An exposed helical surface poses a mixed chemical problem: its charged side chains need partners to replace the water they give up, while the nonpolar groups between them need close cover. The site on this ASCH domain-containing protein from Alphaproteobacteria is of that kind, with acidic, basic and aliphatic residues bordered by loops and strands. The binder is a nanobody. All structures here are models, and every verdict on binding is a prediction drawn from them rather than a measurement.

The target sequence is: MRQPTTLARLYAWHRAALAGKAVPIHEGEPECGWFKTRMVKGGPFVPASISVKREVDENGELAGDERIVCEVNGERCDPAKAWLSICKNPISRVEYLDLQDLQRRHPEMAATHAPIRLRAGQIRP

The starting nanobody is: QVQLQESGGGLVQAGGSLRLSCAVSGIIFSLYFMYWYRQAPGKQRELVAIISLTDNTWYADSAKGRFTISRDNTKNTVYLQMDNLKPEDTAVYYCNASRGTGEYWGQGTQVTVSS

A model of the two together, with the target as the first chain:
Amino acid sequence: MRQPTTLARLYAWHRAALAGKAVPIHEGEPECGWFKTRMVKGGPFVPASISVKREVDENGELAGDERIVCEVNGERCDPAKAWLSICKNPISRVEYLDLQDLQRRHPEMAATHAPIRLRAGQIRP
Amino acid sequence: QVQLQESGGGLVQAGGSLRLSCAVSGIIFSLYFMYWYRQAPGKQRELVAIISLTDNTWYADSAKGRFTISRDNTKNTVYLQMDNLKPEDTAVYYCNASRGTGEYWGQGTQVTVSS
């Protein structure tokens, strides 16, 4: 029977990055946090997050595996592929929620974020 | 009572610059998204720029690269720096404060750009 990973441990990298400390960045090893990124050159910042989904039973123990979940601009993404792009701009949870609120208030902003695949592809004009 | 008061409008030659200000009282300014809209005669009011609580910005295509929105929470004021002005920028400019479903409007300031 396993205990869920604590939030403190999951977000330790993020807290260090926000504090301005040197943090490890390894390709394919995403870290939990809140971020912002640009989908296109010259475009607005969009919110991004890496978190862990888990279910717990009545005893507070894991009822399955913990899964890494990545969202960029409201879309589910491969966390390993998105990592090197989004890790450049860690932001507070407050700013992340603020960016989400901005996008919800102004759906026309989604029309100005021409979709780019978040895989190792080229950014097209 | 809530008050939004725009200033800094006027007449300017094409290619010139203006800085609009909107002073806000009667609300907790730092909790509001701030907006600039404009309306030319006979046209619908259009959104020009947005600044969020954490200084994230957005600009309409017509303003991008020429206009800069900023805010000063210590002075309860939002600004619109307008550079390289064109005659098509001629309009009444309005500031707007928004939180949740509530919003407040200023009375507007006239900007006229001569060719």
């Amino acid at each position: 029977m396993r205990q869920p990973t604590t939030l403190a441990r999951l977000y330790a990298w993020h807290r260090a990055a926000l504090a301005g400390k040197a943090v490890p960045i390894h390709e394919g090893e995403p870290e939990c946090g809140w971020f912002k990124t640009r989908m296109v050159k010259g475009g607005p910042f969009v919110p991004a997050s890496i978190s862990v989904k888990r279910e717990v039973d009545e005893n507070g123990e894991l009822a399955g595996d913990e899964r890494i979940v990545c969202e960029v601009n409201g879309e589910r993404c491969d966390p390993a592929k998105a990592w090197l792009s989004i890790c450049k701009n860690p932001i507070s949870r407050v700013e992340y929620l603020d960016l989400q609120d901005l996008q919800r208030r102004h759906p026309e902003m989604a029309a100005t974020h021409a979709p780019i695949r978040l895989r190792a592809g080229q950014i097209r004009p | 009572q809530v008050q939004l008061q725009e200033s800094g409008g006027g007449l300017v030659q094409a290619g010139g610059s203006l800085r609009l200000s909107c002073a806000v009282s009667g609300i907790i300014f730092s909790l509001y998204f701030m907006y600039w809209y404009r309306q030319a005669p006979g046209k619908q009011r259009e959104l020009v720029a947005i600044i969020s609580l954490t200084d994230n910005t957005w600009y309409a295509d017509s303003a991008k690269g020429r206009f800069t929105i900023s805010r000063d929470n210590t002075k309860n004021t939002v600004y619109l720096q307008m550079d390289n002005l064109k005659p098509e920028d001629t309009a009444v400019y309005y500031c707007n404060a928004s939180r949740g479903t509530g919003e407040y409007w200023g009375q507007g300031t006239q900007v006229t750009v001569s060719s």

Numbering is sequential along each chain, not by an antibody scheme. At the outset, the binder's CDR2 meets target Glu95, Asp98, Leu99, Leu102, His106 and Met109. CDR1 lies against target Asp101, Leu102, Arg105 and His106, and CDR3 reaches Arg105. Each step edits the parent, meaning the best design so far.

Step 1 is p.Ser52Gln, at a CDR2 serine that hydrogen-bonds to target Asp98. The edit is predicted to be strongly deleterious. No reliable docking emerges. Glutamine can also donate a hydrogen bond, but it is probably too long for a gap that serine already spans.

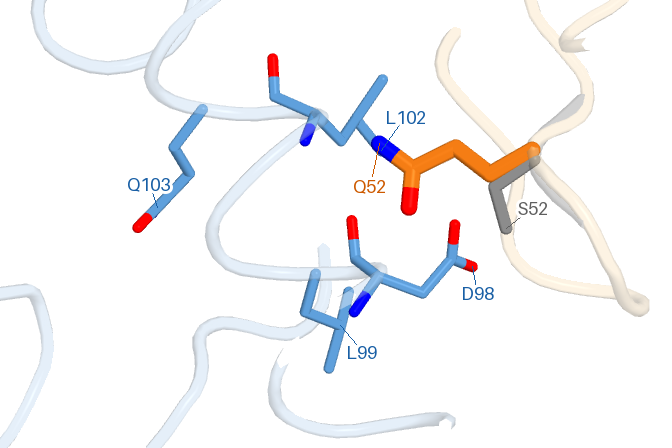
The p.Ser52Gln variant is laid onto the parent's pose near target Asp98, Leu99 and Leu102, with the old side chain gray, the new one orange and target residues blue. Only one of the repeated predictions is pictured each time, with dashes for its possible hydrogen bonds; the text goes by what most predictions agree on, which may be fewer bonds.

Step 2, p.Ser98Gly, removes the CDR3 side chain at a position hydrogen-bonded to target Arg105. A strongly deleterious effect is predicted, and the placement of the binder becomes uncertain. Glycine offers arginine no side-chain acceptor and may also loosen the loop.

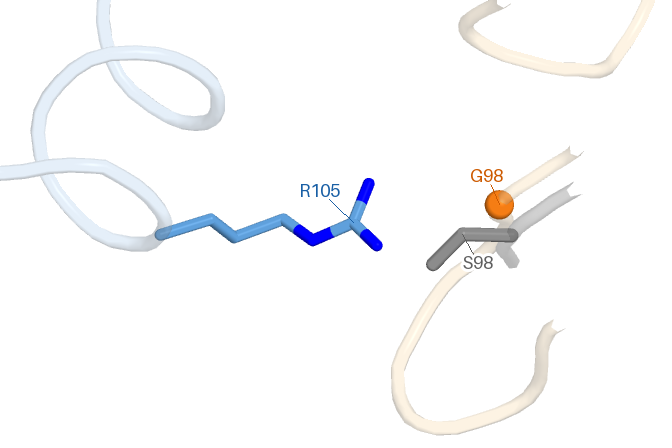
The p.Ser98Gly edit is shown beside target Arg105.

In step 3, p.Ser98Asn puts an amide in place of the same serine, the partner of target Arg105. This is predicted to be beneficial. Asn98 keeps a hydrogen bond to the arginine and also engages it through the binder's backbone, which likely secures this flexible side chain better. The variant becomes the parent.

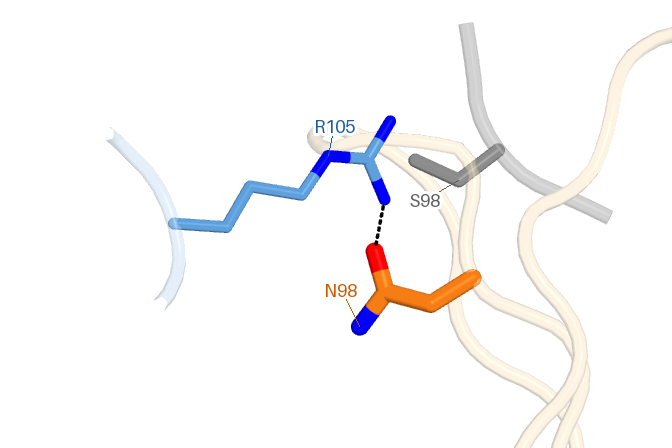
The p.Ser98Asn edit is shown beside target Arg105.

Step 4, p.Ser52Lys, replaces the hydroxyl bonded to target Asp98 with a positive charge. The prediction is strongly deleterious, with no dependable model of the complex. A salt bridge looks attractive on paper, but lysine, like glutamine, probably cannot fit.

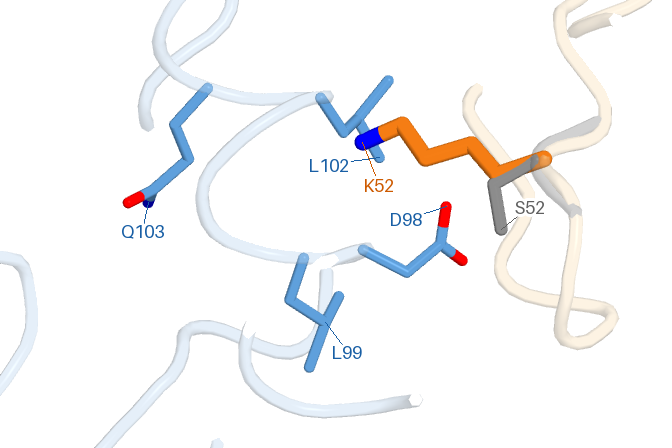
The p.Ser52Lys variant is laid onto the parent's pose near target Asp98, Leu99 and Leu102.

Step 5 makes p.Asn56Thr in CDR2, where asparagine hydrogen-bonds to target Glu95 and rests on Leu99. It is predicted to be strongly deleterious. Threonine only grazes target Asp98, Leu99 and Leu102, and its short, branched side chain seems unable to reach the glutamate.

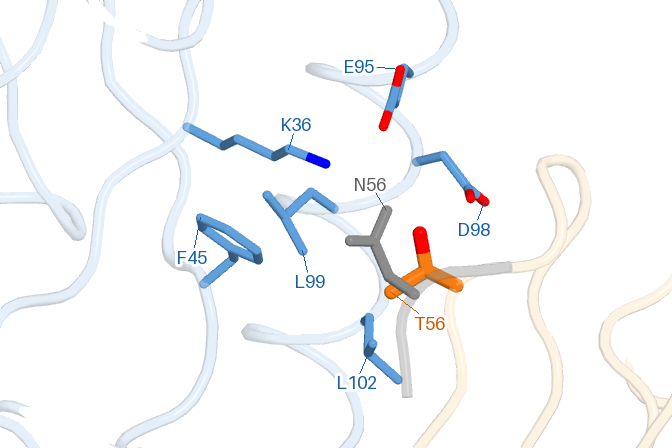
The p.Asn56Thr edit is shown with target Glu95, Asp98, Leu99 and Leu102.

Step 6, p.Tyr35Arg, concerns a CDR1 tyrosine that both lies against target His106 and hydrogen-bonds to it. The modelled effect is strongly deleterious, and no trustworthy binding geometry results. Losing the ring and bringing a positive charge near target Arg105 may both contribute.

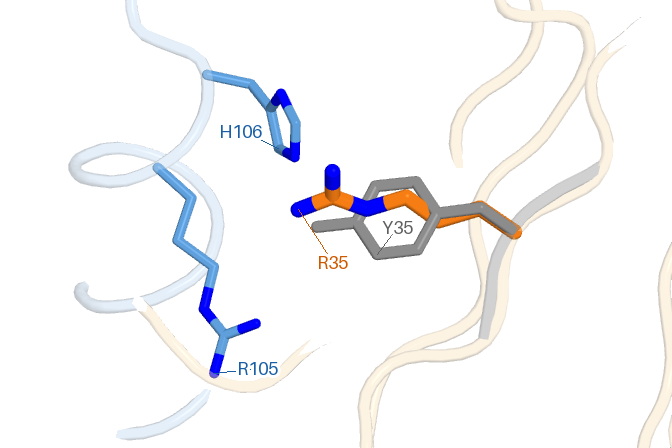
The p.Tyr35Arg variant is laid onto the parent's pose beside target Arg105 and His106.

In step 7, p.Trp58Arg exchanges a CDR2 tryptophan that leans on target Met109. The edit is predicted to be strongly beneficial. Arg58 contacts target Pro44, Leu102, Met109 and Ala110 and hydrogen-bonds to the backbone of Phe45. Arginine plausibly suits this spot because its flexible stem follows the nonpolar surface while its tip can donate to a backbone carbonyl. The edit joins Asn98 in the parent.

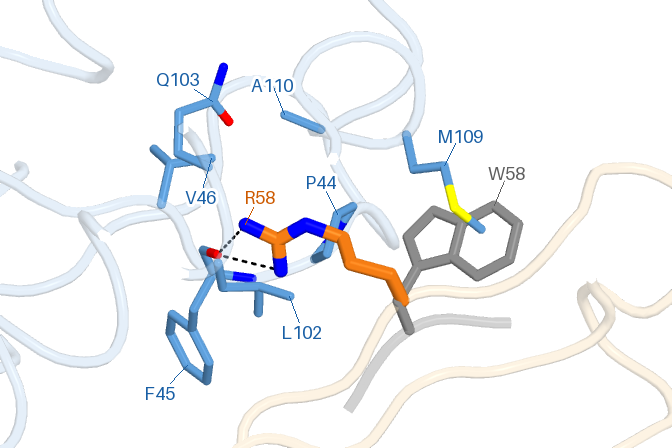
The p.Trp58Arg edit is shown among target Pro44, Phe45, Leu102, Met109 and Ala110.

Step 8, p.Ser52Pro, substitutes a compact ring for the serine bonded to target Asp98. It is predicted to be deleterious. Proline touches the aspartate but cannot donate a hydrogen bond, and binder Phe33 loses a contact that it has with Asp98 in the parent. A small residue apparently preserves docking here without replacing the hydroxyl's contribution.

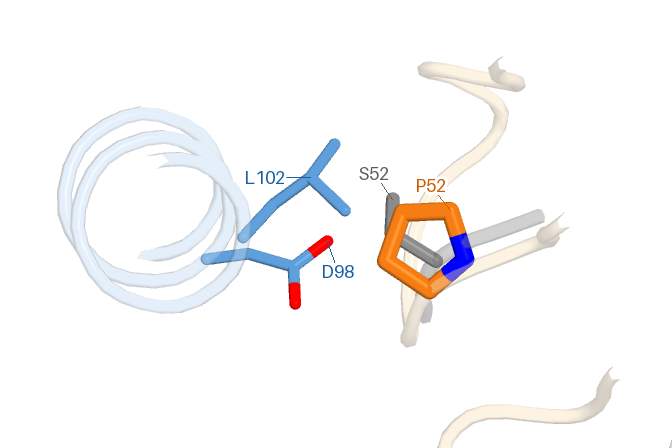
The p.Ser52Pro edit is shown with target Asp98 and Leu102.

Step 9 is p.Tyr59Phe, at a CDR2 residue that merely brushes target Met109. The predicted effect is neutral. Phenylalanine is equally peripheral, and although binder Ile50 loses contact with Met109, the hydroxyl seems to matter little. The parent keeps its tyrosine.

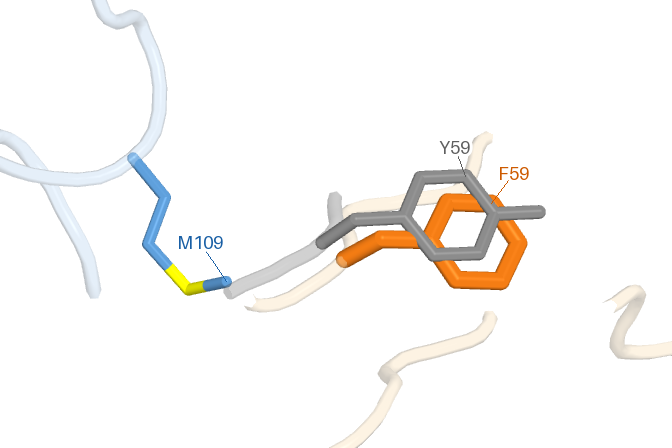
The p.Tyr59Phe edit is shown near target Met109.

Step 10, p.Arg58Glu, reverses the charge of the residue touching target Pro44, Leu102, Met109, Ala110 and the Phe45 backbone. This is predicted to be strongly deleterious. Glutamate retains Leu102 and Met109 and hydrogen-bonds to target Gln103, but gives up the rest, while binder Asn98 loses its backbone bond to Arg105. A carboxylate cannot donate to a carbonyl, which likely explains part of the cost.

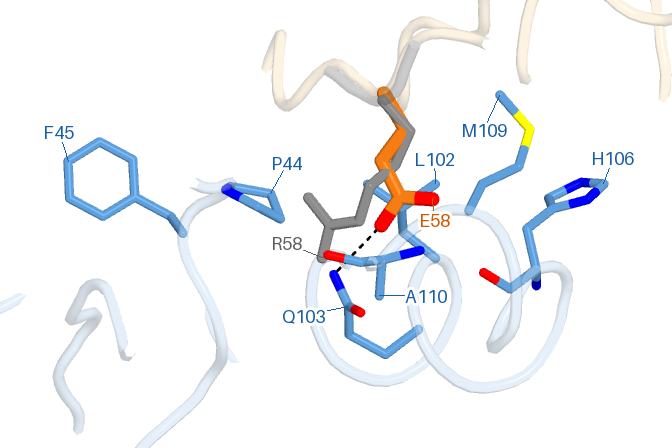
The p.Arg58Glu edit is shown with target Pro44, Phe45, Leu102, Gln103 and Met109.

In step 11, p.Thr54Ala trims a CDR2 threonine that contacts target Glu95 and Asp98, bonding to the latter through both side chain and backbone. A deleterious effect is predicted. Alanine keeps the backbone bond and the packing on Asp98, but not the hydroxyl bond or the Glu95 contact. Binder Asn56 switches its hydrogen bond from Glu95 to Asp98, and binder Phe33 loses touch with Asp98. The threonine appears to help organize the network around both acids.

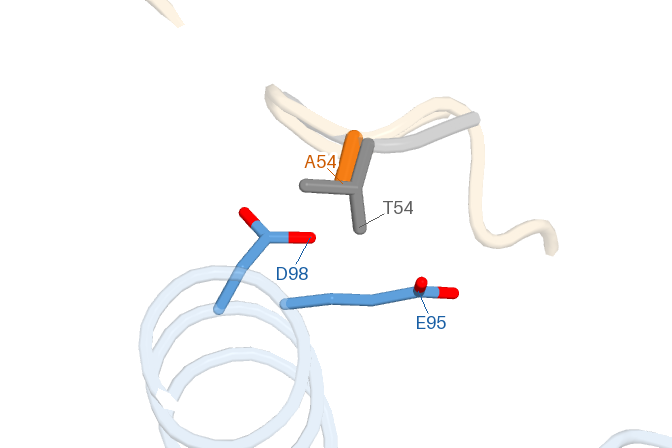
The p.Thr54Ala edit is shown with target Glu95 and Asp98.

Step 12, p.Asn56Tyr, enlarges the residue that bonds to target Glu95 and sits against Leu99. The edit is predicted to be beneficial. Tyrosine preserves both interactions and extends to target Lys36 and Phe45, though binder Phe33 no longer touches Asp98. Unlike threonine, it seems to have the reach to cover more surface while still satisfying the carboxylate. Tyr56 is carried forward with Arg58 and Asn98.

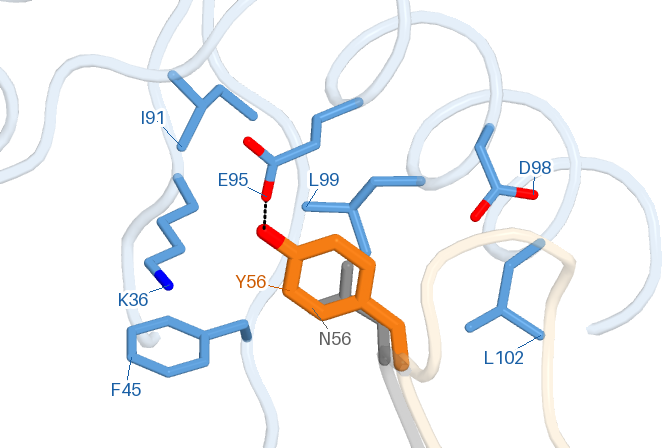
The p.Asn56Tyr edit is shown among target Lys36, Phe45, Glu95 and Leu99.

Step 13, p.Tyr35Phe, takes the hydroxyl from the ring that contacts and hydrogen-bonds to target His106. The prediction is deleterious. The ring still meets the histidine, but that bond disappears, as does the backbone bond from binder Asn98 to Arg105. Binder Ser52 gains contact with Leu102, and binder Arg58 touches Ala110 and bonds to Gln103, yet these gains apparently do not compensate. The hydroxyl therefore seems useful in its own right.

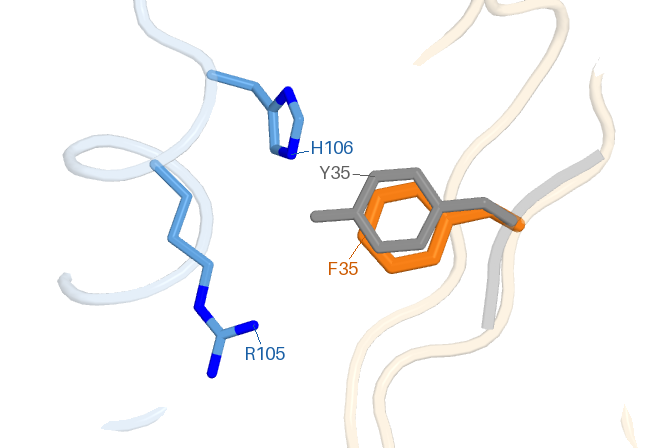
The p.Tyr35Phe edit is shown beside target Arg105 and His106.

Step 14, p.Ser52His, sets an imidazole where serine bonds to target Asp98. It is predicted to be strongly deleterious. The complex has no convincing arrangement, as with glutamine and lysine, which again suggests too little room for a large donor.

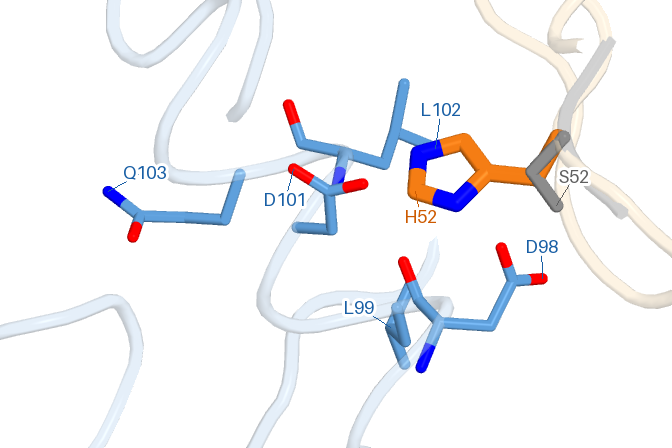
The p.Ser52His variant is laid onto the parent's pose near target Asp98, Leu99, Asp101 and Leu102.

In step 15, p.Leu53Phe alters a CDR2 leucine that lies against target Asp98 and bonds to it through the binder's backbone. The computed effect is deleterious. Phenylalanine stays in contact but loses that bond, and binder Asn98 loses its backbone bond to Arg105. The ring may nudge the loop out of register.

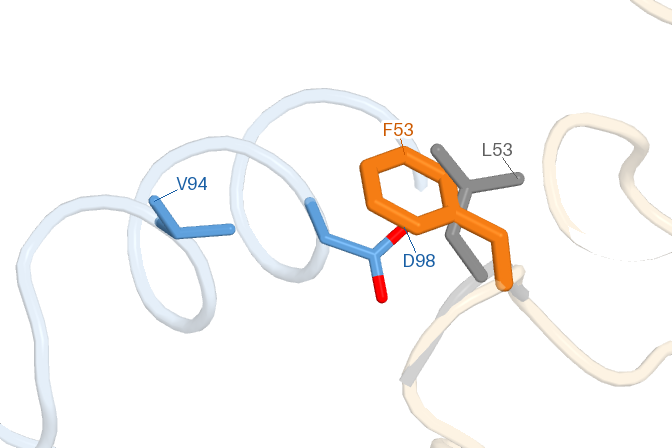
The p.Leu53Phe edit is shown with target Val94 and Asp98.

Step 16 is p.Arg58Leu. In the current parent, the arginine touches target Pro44, Leu102 and Met109 and bonds to the Phe45 backbone. The edit is predicted to be deleterious. Leucine keeps those nonpolar contacts and adds target Ala110, but has no donor for Phe45, suggesting that packing alone does not match arginine.

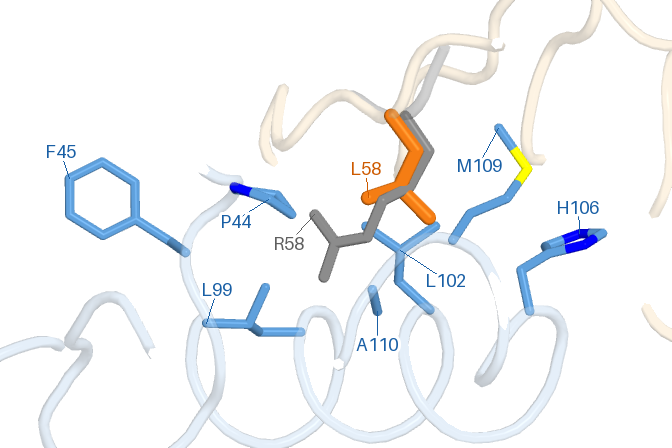
The p.Arg58Leu edit is shown among target Pro44, Phe45, Leu102, Met109 and Ala110.

Step 17, p.Arg58Ile, places a branched hydrocarbon at the same position, between target Pro44, Phe45, Leu102 and Met109. This too is predicted to be deleterious. Only Leu102 and Met109 remain in contact, so isoleucine seems to lack both the reach and the polar tip needed for the loop that carries Pro44 and Phe45.

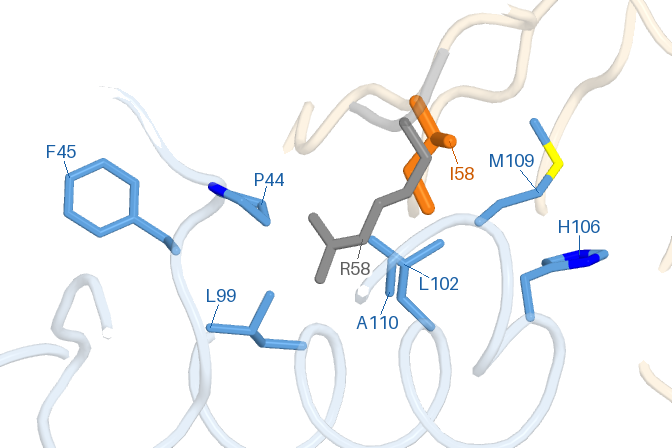
The p.Arg58Ile edit is shown among target Pro44, Phe45, Leu102 and Met109.

Step 18, p.Leu53Trp, introduces an indole at the leucine that touches target Asp98 and bonds to it through the backbone. A deleterious effect is predicted. Tryptophan contacts target Val94 and Asp98 and forms a different hydrogen bond to the aspartate, while binder Tyr35 gains one to Arg105. However, the backbone bond is lost, as with phenylalanine, and binder Thr54 leaves Glu95. The loop's original seating may be worth more than the added contacts.

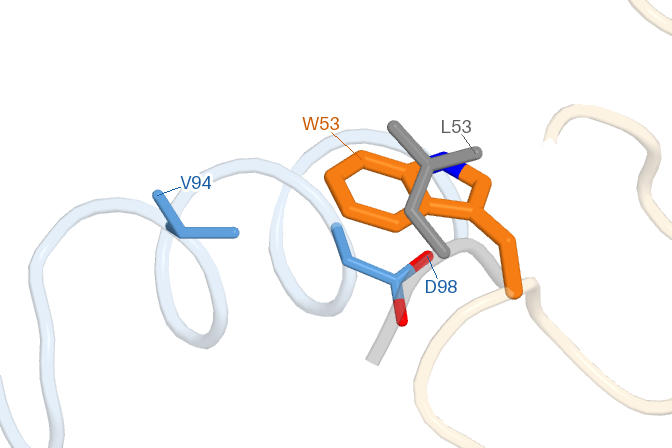
The p.Leu53Trp edit is shown with target Val94 and Asp98.

The best design is the product of step 12, combining p.Asn56Tyr, p.Trp58Arg and p.Ser98Asn. Its predicted binding is far better than that of the starting nanobody, and its interface is modelled with confidence.

Its sequence is: QVQLQESGGGLVQAGGSLRLSCAVSGIIFSLYFMYWYRQAPGKQRELVAIISLTDYTRYADSAKGRFTISRDNTKNTVYLQMDNLKPEDTAVYYCNANRGTGEYWGQGTQVTVSS

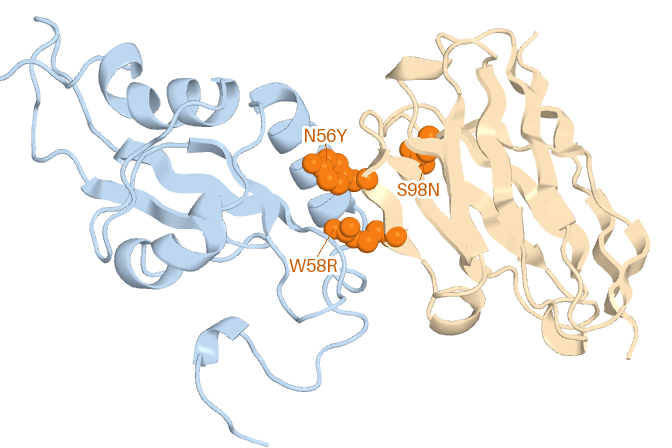
The whole final complex is shown with the target pale blue, the binder pale orange and the side chains that differ from the start as orange spheres.

For this target, the predictions favor a CDR2 fitted closely around Asp98, with a small hydroxyl at binder position 52, threonine at 54, and leucine at 53 with its backbone bond intact. They favor long side chains that combine packing with a hydrogen-bond donor nearby: tyrosine at 56 for target Glu95, Leu99, Lys36 and Phe45, and arginine at 58 for target Pro44, Leu102, Met109 and the Phe45 backbone. Target His106 is best served by tyrosine at binder position 35, and target Arg105 by asparagine at 98. Binder Phe33 and Ile50 cover target Leu102, and framework Leu47 and Lys64 touch target Met109 and His113, though none of these binder residues is tested by an edit. The hydroxyl at 59 appears dispensable. The predictions disfavor bulk or proline at 52, aromatic rings at 53, threonine at 56, arginine at 35, an acidic or purely aliphatic residue at 58, and removal of the polar group at 35, 54 or 98.